Editing a nanobody against a Campylobacter concisus methyltransferase

The starting design is a nanobody (VHH) that sits across helices, a strand and nearby loops of its target, a class I SAM-dependent methyltransferase from Campylobacter concisus. All structures and binding outcomes here are computed rather than measured.

Target sequence, possibly one domain of the protein: MAVFESYYNDFYKELSKIDMQNNSFSKIEDMLPKLYGNEEFLDIGCGYGSVSYELIKKGFSVSGVEINNEALKVLLDRGFKIYKKDISESLNINERFNIVLLLDVLEHVFDPMRLLEESVKLINRDNNDINAGGGVYHN

Starting nanobody: QVQLVETGGGLVQPGGSLRLSCTASGFPINYRAMTWYRQAPGKQRELVAVINARSGRANYTDSVRGRFTISRDNTKNMVYLQMNSLKPEDTAVYYCNVNFSDSWGQGTQVTVSS

Predicted structure:
């Protein structure tokens, strides 16, 4: 356990350097629907949140799912609402969101179809304009 | 206005093949996650295959992995599902979908029977 945890933490440190240098909002902007300004986002496997932080700066509510403690500290400083969870396991999130993001995540999980199916269940399906673009957005 | 139209269904014997097509209009498909779902009579609609935005990486439910292939043609704005080695349990109405939305077309019927 401790050996795997240490390796996992070192791997995350290298990913965080790449994430901070290479990720930008422009990578996902063309993927998103027309936004109304008050959408609630969930960013699953958000890392340091560099992409979704642009949404927070624009005034959107963004929740993040992440387990790495160093990433969680940055996410809190950036104003994310946090779910500390391992995305390889059941999320058990009782809230719903207008837009769910899976950015550069699916290639890193053993069962991407399960994660997608869980993500779909987190979408708010209330019939109104803000939910018209509701969905799971992933690359 | 976003529209998705499914075609290519039909009657086929077990072991046969079909290619389903999904014609998309109102958005470029390469920037969107595109999916195939299916719904057999009396069952819930289930996810079959997904192709990721941009990268085009595909993922499949276990029951179809190795038999079905999702693909896209960005110049025609079309998504395909190549279905090989078809089994009676593949009988369903097949739907394509964008970004896991709650908006559904008419679908296309696939019937696999001896």
């Amino acid at each position: 356990m401790a050996v795997f945890e240490s390796y996992y933490n070192d791997f995350y440190k290298e990913l965080s350097k790449i994430d901070m240098q290479n990720n930008s909002f422009s990578k996902i902007e063309d993927m998103l629907p027309k936004l109304y300004g008050n959408e609630e986002f969930l960013d699953i496997g958000c890392g340091y949140g560099s992409v979704s932080y642009e949404l927070i700066k624009k005034g959107f509510s963004v929740s993040g799912v992440e387990i790495n403690n160093e990433a969680l500290k940055v996410l809190l400083d950036r104003g994310f609402k946090i779910y500390k969870k391992d995305i390889s396991e059941s999320l058990n999130i009782n809230e719903r969101f207008n837009i769910v993001l899976l950015l550069d995540v699916l290639e890193h999980v053993f069962d991407p179809m399960r994660l997608l199916e869980e993500s779909v269940k987190l979408i708010n399906r209330d019939n109104n304009d803000i939910n018209a673009g509701g969905g799971v957005y992933h690359n | 206005q976003v529209q998705l139209v499914e075609t290519g269904g039909g009657l086929v014997q077990p072991g046969g093949s079909l290619r389903l097509s999904c014609t998309a209009s109102g958005f470029p498909i390469n920037y969107r996650a595109m999916t195939w779902y299916r719904q057999a009579p009396g069952k819930q609609r289930e996810l079959v295959a997904v192709i990721n935005a941009r990268s085009g990486r595909a993922n499949y439910t276990d029951s179809v992995r190795g038999r079905f292939t999702i693909s896209r043609d960005n110049t025609k704005n079309m998504v395909y599902l190549q279905m090989n080695s078809l089994k009676p349990e593949d009988t369903a109405v097949y739907y394509c979908n964008v970004n896991f939305s709650d908006s559904w077309g008419q679908g296309t019927q696939v019937t696999v029977s001896s």

Numbering is sequential along each chain, with no antibody scheme. In CDR1, Tyr31 and Arg32 meet target Asp30, and Ala33 touches target His138. In CDR2, Asn52 hydrogen-bonds to target His138 and Asn139, while Val50 and Asn59 join framework Leu47 along the helix bearing target Pro112, Met113 and Leu116. In CDR3, Asn99 pairs its backbone with target Val136, Phe100 lies between helix and strand, and Asp102 rests against target Arg125. Each mutant is compared with the reference, the best design so far, beginning with this one.

1. What does A53I do in CDR2? Prediction: it is expected to hurt. Binder Ala53 lies against target Met31 and shares a backbone hydrogen bond with target His138, whereas isoleucine keeps no steady contact. The hydrogen bonds of binder Asn52 rearrange, and binder Asn99 loses its bond to target Val136, suggesting that the added bulk shifts the whole nanobody.

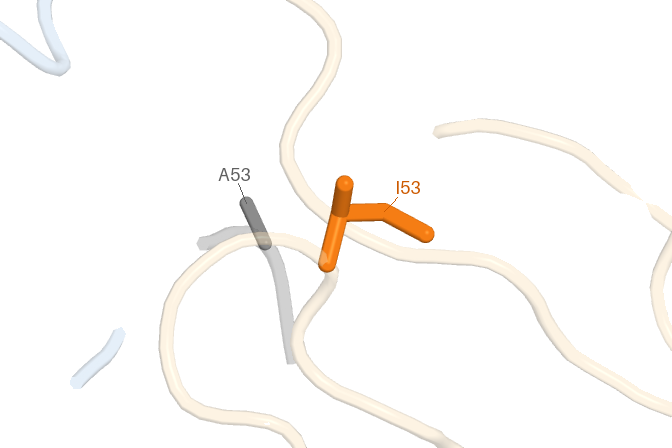
A53I, with the old binder laid onto the new pose, the old side chain gray and the new orange; target residues, blue elsewhere, are too distant to appear. The close-ups each come from a single predicted structure, whose polar contacts are dashed; the text follows the consensus of the predictions, so the two can differ.

2. What follows from replacing two arginines with R32T/R54E? Prediction: predicted affinity decreases sharply. Binder Arg32 and Arg54 hydrogen-bond to the backbones of target Asp30 and Lys27, respectively, and the mutant has no reliable placement. Shorter side chains may fail to reach, or glutamate may repel target Asp30, but the two edits cannot be separated.

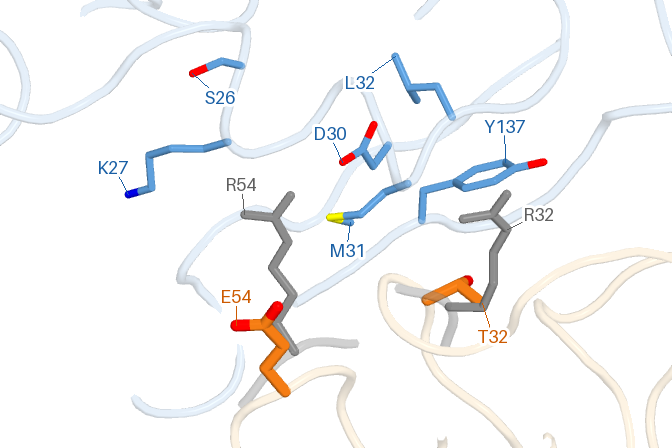
R32T/R54E laid onto the reference pose, near target Lys27, Asp30 and Met31.

3. How does an aromatic ring fare at the end of CDR3, in D102Y? Prediction: it is predicted to impair binding severely. Binder Asp102 lies against target Arg125, and with tyrosine no convincing complex forms. A small, negative side chain plausibly suits that positive neighbour better than a large, neutral one.

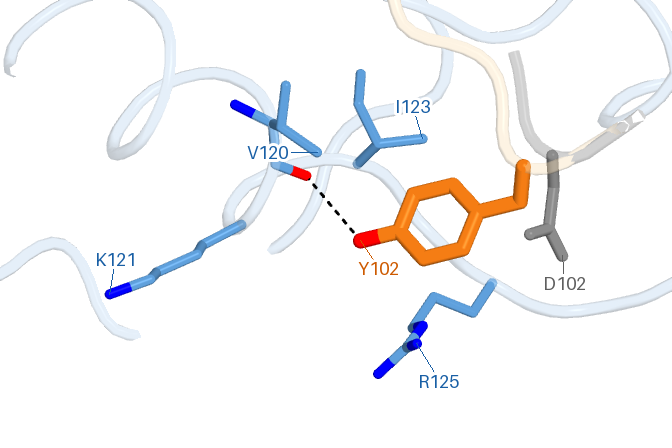
D102Y with target Val120, Lys121, Ile123 and Arg125.

4. What if CDR2 and CDR3 change together, with N52T/F100R? Prediction: the modelled interface deteriorates greatly. In the reference, binder Asn52 bonds to target His138 and Asn139, and binder Phe100 nestles against target Leu116, Val120, Val136 and His138. The mutant's position is uncertain. A charge on that largely nonpolar patch is probably costly, although threonine may also contribute.

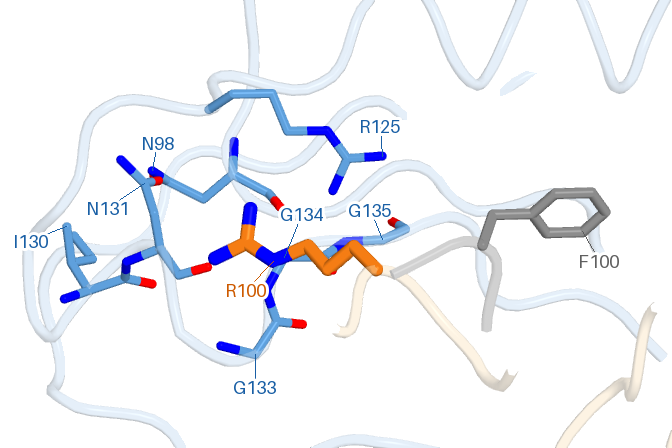
F100R laid onto the reference pose, near target Arg125, Ile130 and Gly134.

5. What about exchanging two asparagines for hydrophobic residues, in N52V/N99F? Prediction: predicted affinity is much lower. Valine lacks the hydrogen-bonding amide that binder Asn52 presents to target His138. Phenylalanine may crowd the spot where binder Asn99 meets target Val136 and Tyr137. No dependable arrangement emerges, and either edit could be responsible.

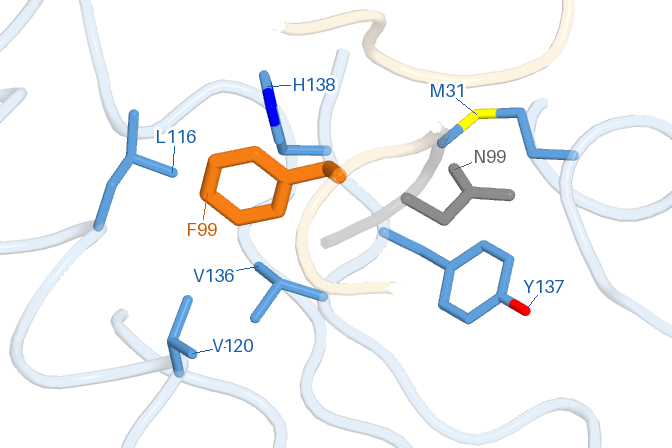
N99F laid onto the reference pose, among target Met31, Val136, Tyr137 and His138.

6. How does the compact side chain of D102V perform? Prediction: it is expected to hurt considerably. The contact of binder Asp102 with target Arg125 gives way to an unsettled complex. Since valine and tyrosine both fare poorly, loss of the carboxylate is a likelier explanation than size alone.

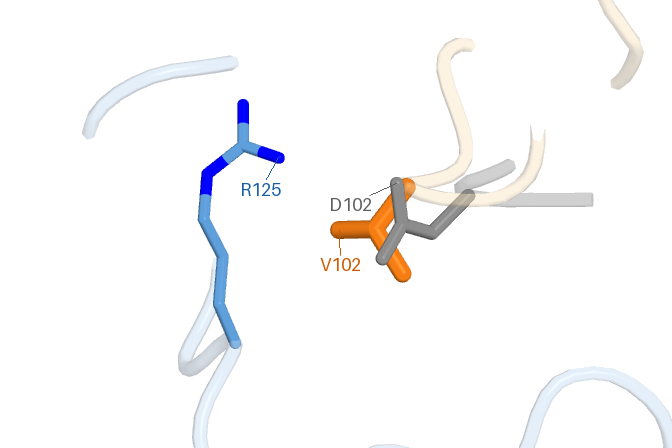
D102V beside target Arg125.

7. What happens when F100L/S101W moves the aromatic position one step along CDR3? Prediction: predicted affinity decreases steeply. Leucine offers less surface than binder Phe100 to target Leu116, Val120 and Val136, while bulky tryptophan replaces a serine that only grazes target Arg125 and Gly134. The mutant cannot be placed with confidence, so nothing suggests that the new ring substitutes for the old.

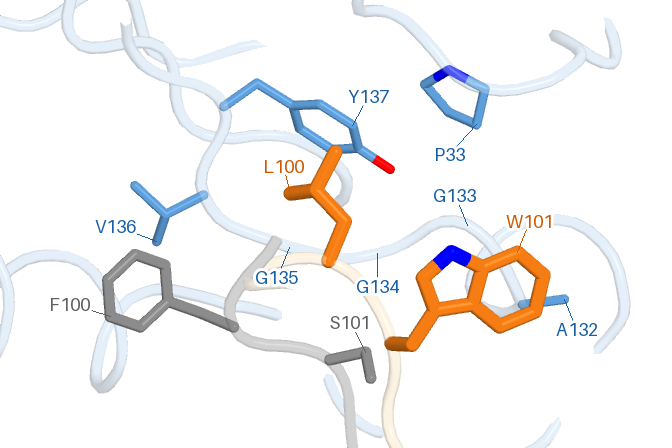
F100L/S101W laid onto the reference pose, near target Gly134, Val136 and Tyr137.

8. What comes of removing a methyl group from CDR1, with A33G? Prediction: the modelled interface improves. Binder Ala33 presses against target His138, whereas glycine hardly reaches it, and binder Val50 gains contact with target Met113. The extra room or flexibility may let the neighbouring surface settle closer. A33G is carried forward in the new reference.

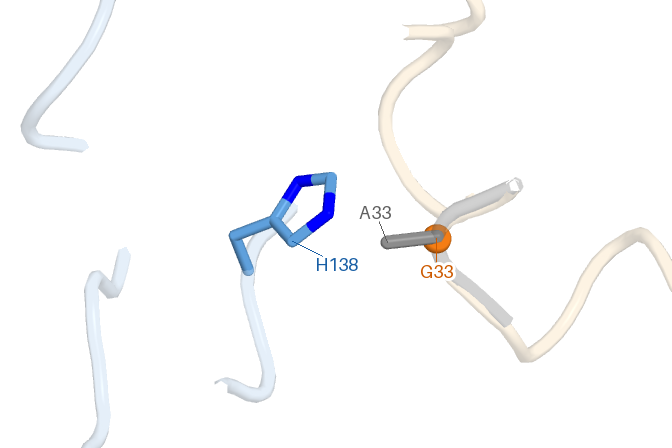
A33G beside target His138.

9. How does CDR2 respond to N52G/R57Y? Prediction: the pair is predicted to impair binding strongly. Binder Tyr57 keeps the arginine's contact with target Glu107 and adds target Leu106, and binder Asp102 gains a salt bridge to target Arg125. Glycine, however, gives up the hydrogen bond to target His138. Binder Ala53 and Arg54 also lose their hydrogen bonds, and binder Asn59 leaves target Pro112. Loosening across CDR2 seems to outweigh the gains.

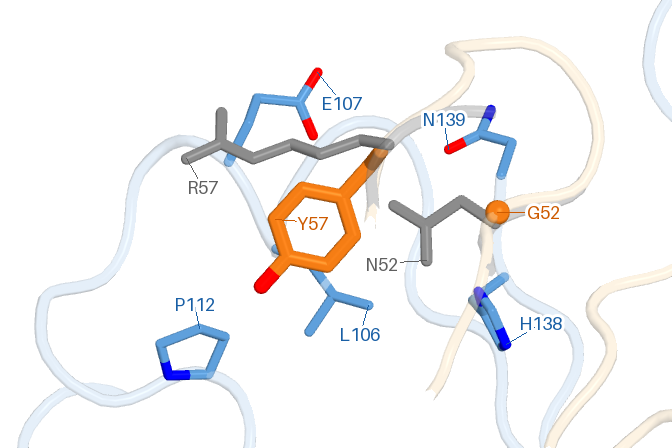
N52G/R57Y with target Leu106, Glu107, His138 and Asn139.

10. What does F100L do by itself? Prediction: predicted affinity is far lower. Binder Phe100 spans target Leu116, Val120, Val136 and His138, but the leucine mutant finds no well-defined seat. Hydrophobicity alone appears insufficient, and the breadth of the flat ring probably matters.

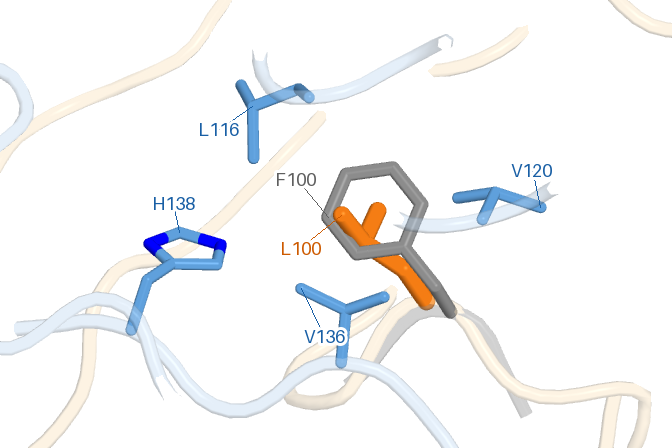
F100L among target Leu116, Val120, Val136 and His138.

11. What is the effect of removing a CDR2 side chain, with N59G? Prediction: the modelled interface deteriorates markedly. Binder Asn59 leans on target Pro112 and Met113, and with glycine the docking becomes unreliable. Lost packing against the helix, a looser backbone or both could explain this.

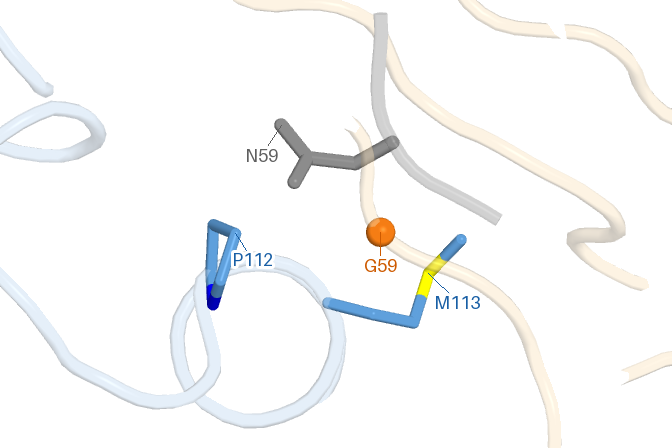
N59G beside target Pro112 and Met113.

12. What if two small polar residues trade places, in S55N/N99S? Prediction: the swap is expected to hurt greatly. Binder Ser55 only brushes target Asn139, while binder Asn99 bonds to target Val136 and lies against target Tyr137. The mutant has no trustworthy orientation. Serine may be too short to maintain the tyrosine contact, though S55N cannot be excluded as a cause.

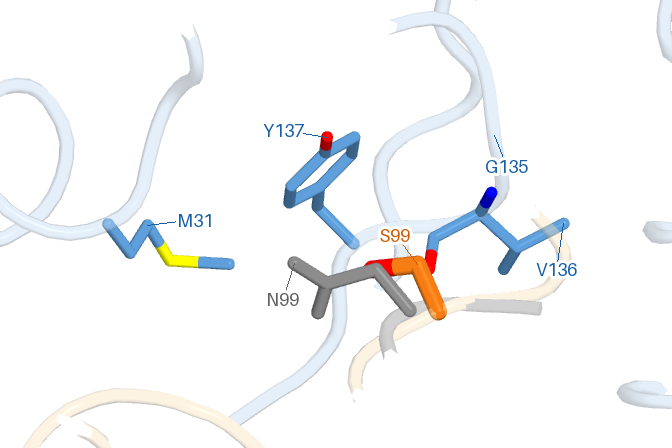
N99S with target Met31, Gly135, Val136 and Tyr137.

13. How does the smaller, polar side chain of I51T fare? Prediction: predicted affinity decreases. Both isoleucine and threonine make only glancing contact with target His138, and binder Arg54 actually gains packing against target Lys27. The contacts do not explain this result.

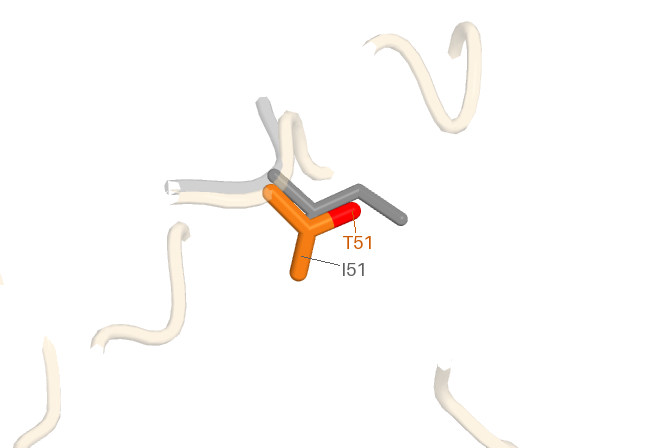
I51T, with no target residue near enough to be drawn.

14. What does a negative charge do at the start of CDR3, in N99E? Prediction: it is predicted to impair binding substantially. The pairing of binder Asn99 with target Val136 and its contact with target Tyr137 give way to an ill-defined complex. Glutamate has the same backbone atoms, so its length or charge presumably prevents a close approach to the strand.

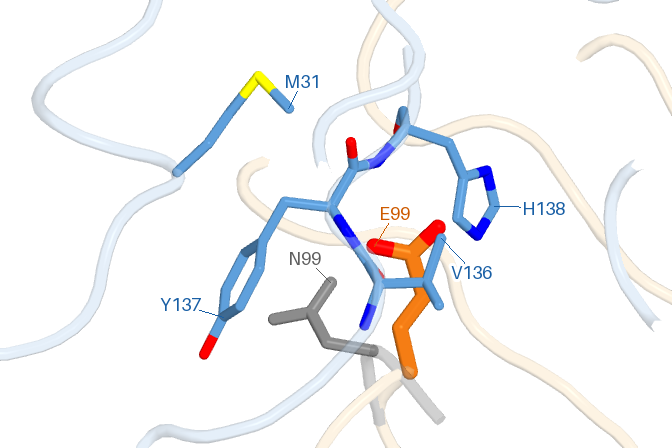
N99E laid onto the reference pose, near target Met31, Val136 and Tyr137.

15. And what of a negative charge one position later, with F100D? Prediction: predicted affinity decreases drastically. Aspartate replaces the ring that covers target Leu116, Val120 and Val136, and no credible placement remains. A carboxylate would probably shed its water here with little compensation.

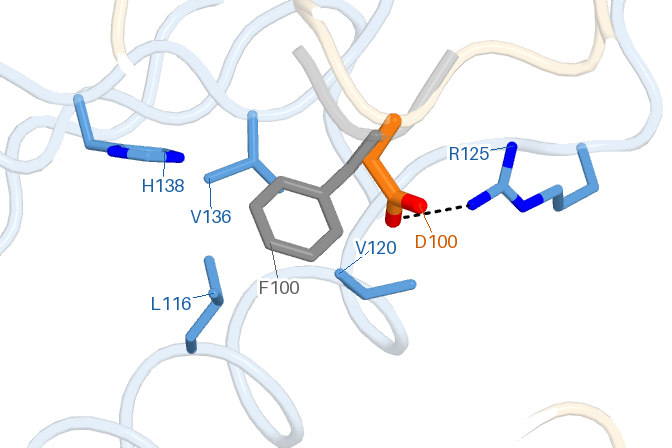
F100D among target Leu116, Val120, Arg125, Val136 and His138.

16. What results from enlarging a ring and lengthening an amide, in Y31W/N52Q? Prediction: predicted affinity is higher. Binder Trp31 rests on target Asp30, as tyrosine does. Binder Gln52 trades the hydrogen bond to target His138 for packing, keeps contact with target Asn139, bonds to that residue's backbone and reaches target Leu106. Longer reach is a plausible benefit, but neither edit is tested alone. Both join A33G in the reference.

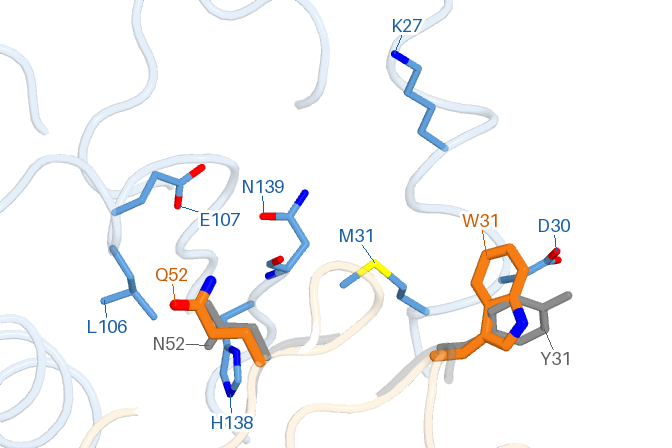
Y31W/N52Q with target Asp30, Leu106, His138 and Asn139.

17. What happens when S101E/D102Q moves the acid back one position? Prediction: the modelled interface deteriorates severely. Binder Ser101 scarcely meets target Arg125 and Gly134, whereas binder Asp102 sits against that arginine. The mutant has no clear binding position. As with the other replacements of binder Asp102, the charge may be needed at that exact spot, although the glutamate could do harm of its own.

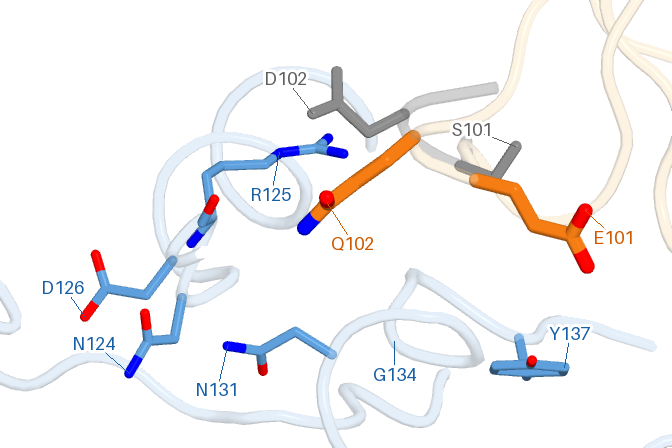
S101E/D102Q near target Arg125, Asp126 and Gly134.

The best design overall is Y31W/A33G/N52Q. Its predicted affinity is much higher than that of the start, and its interface is modelled with moderate confidence.

Final nanobody: QVQLVETGGGLVQPGGSLRLSCTASGFPINWRGMTWYRQAPGKQRELVAVIQARSGRANYTDSVRGRFTISRDNTKNMVYLQMNSLKPEDTAVYYCNVNFSDSWGQGTQVTVSS

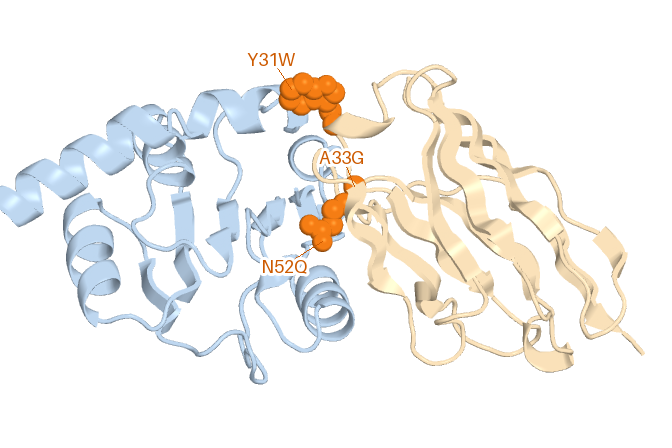
The whole final complex, with the target pale blue, the binder pale orange and the side chains that differ from the start as orange spheres.

What, then, does this target want from a binder? In CDR3, the predictions favor a broad aromatic ring, Phe100, on the patch formed by target Leu116, Val120, Val136 and His138. They also favor a compact amide, Asn99, against the target strand, and a small acid, Asp102, beside target Arg125. In CDR2, they favor keeping Asn59 against target Pro112 and Met113. Single edits support each of these preferences.

Near target His138, the predictions favor small binder residues, glycine at 33 and alanine at 53. On the less direct evidence of paired edits, they favor glutamine at binder position 52 together with tryptophan at 31, and keeping the arginines at 32 and 54. They argue against an acid at 99, an aliphatic or charged replacement at 100, a neutral residue at 102, branched bulk at 53, glycine at 59 and threonine at 51.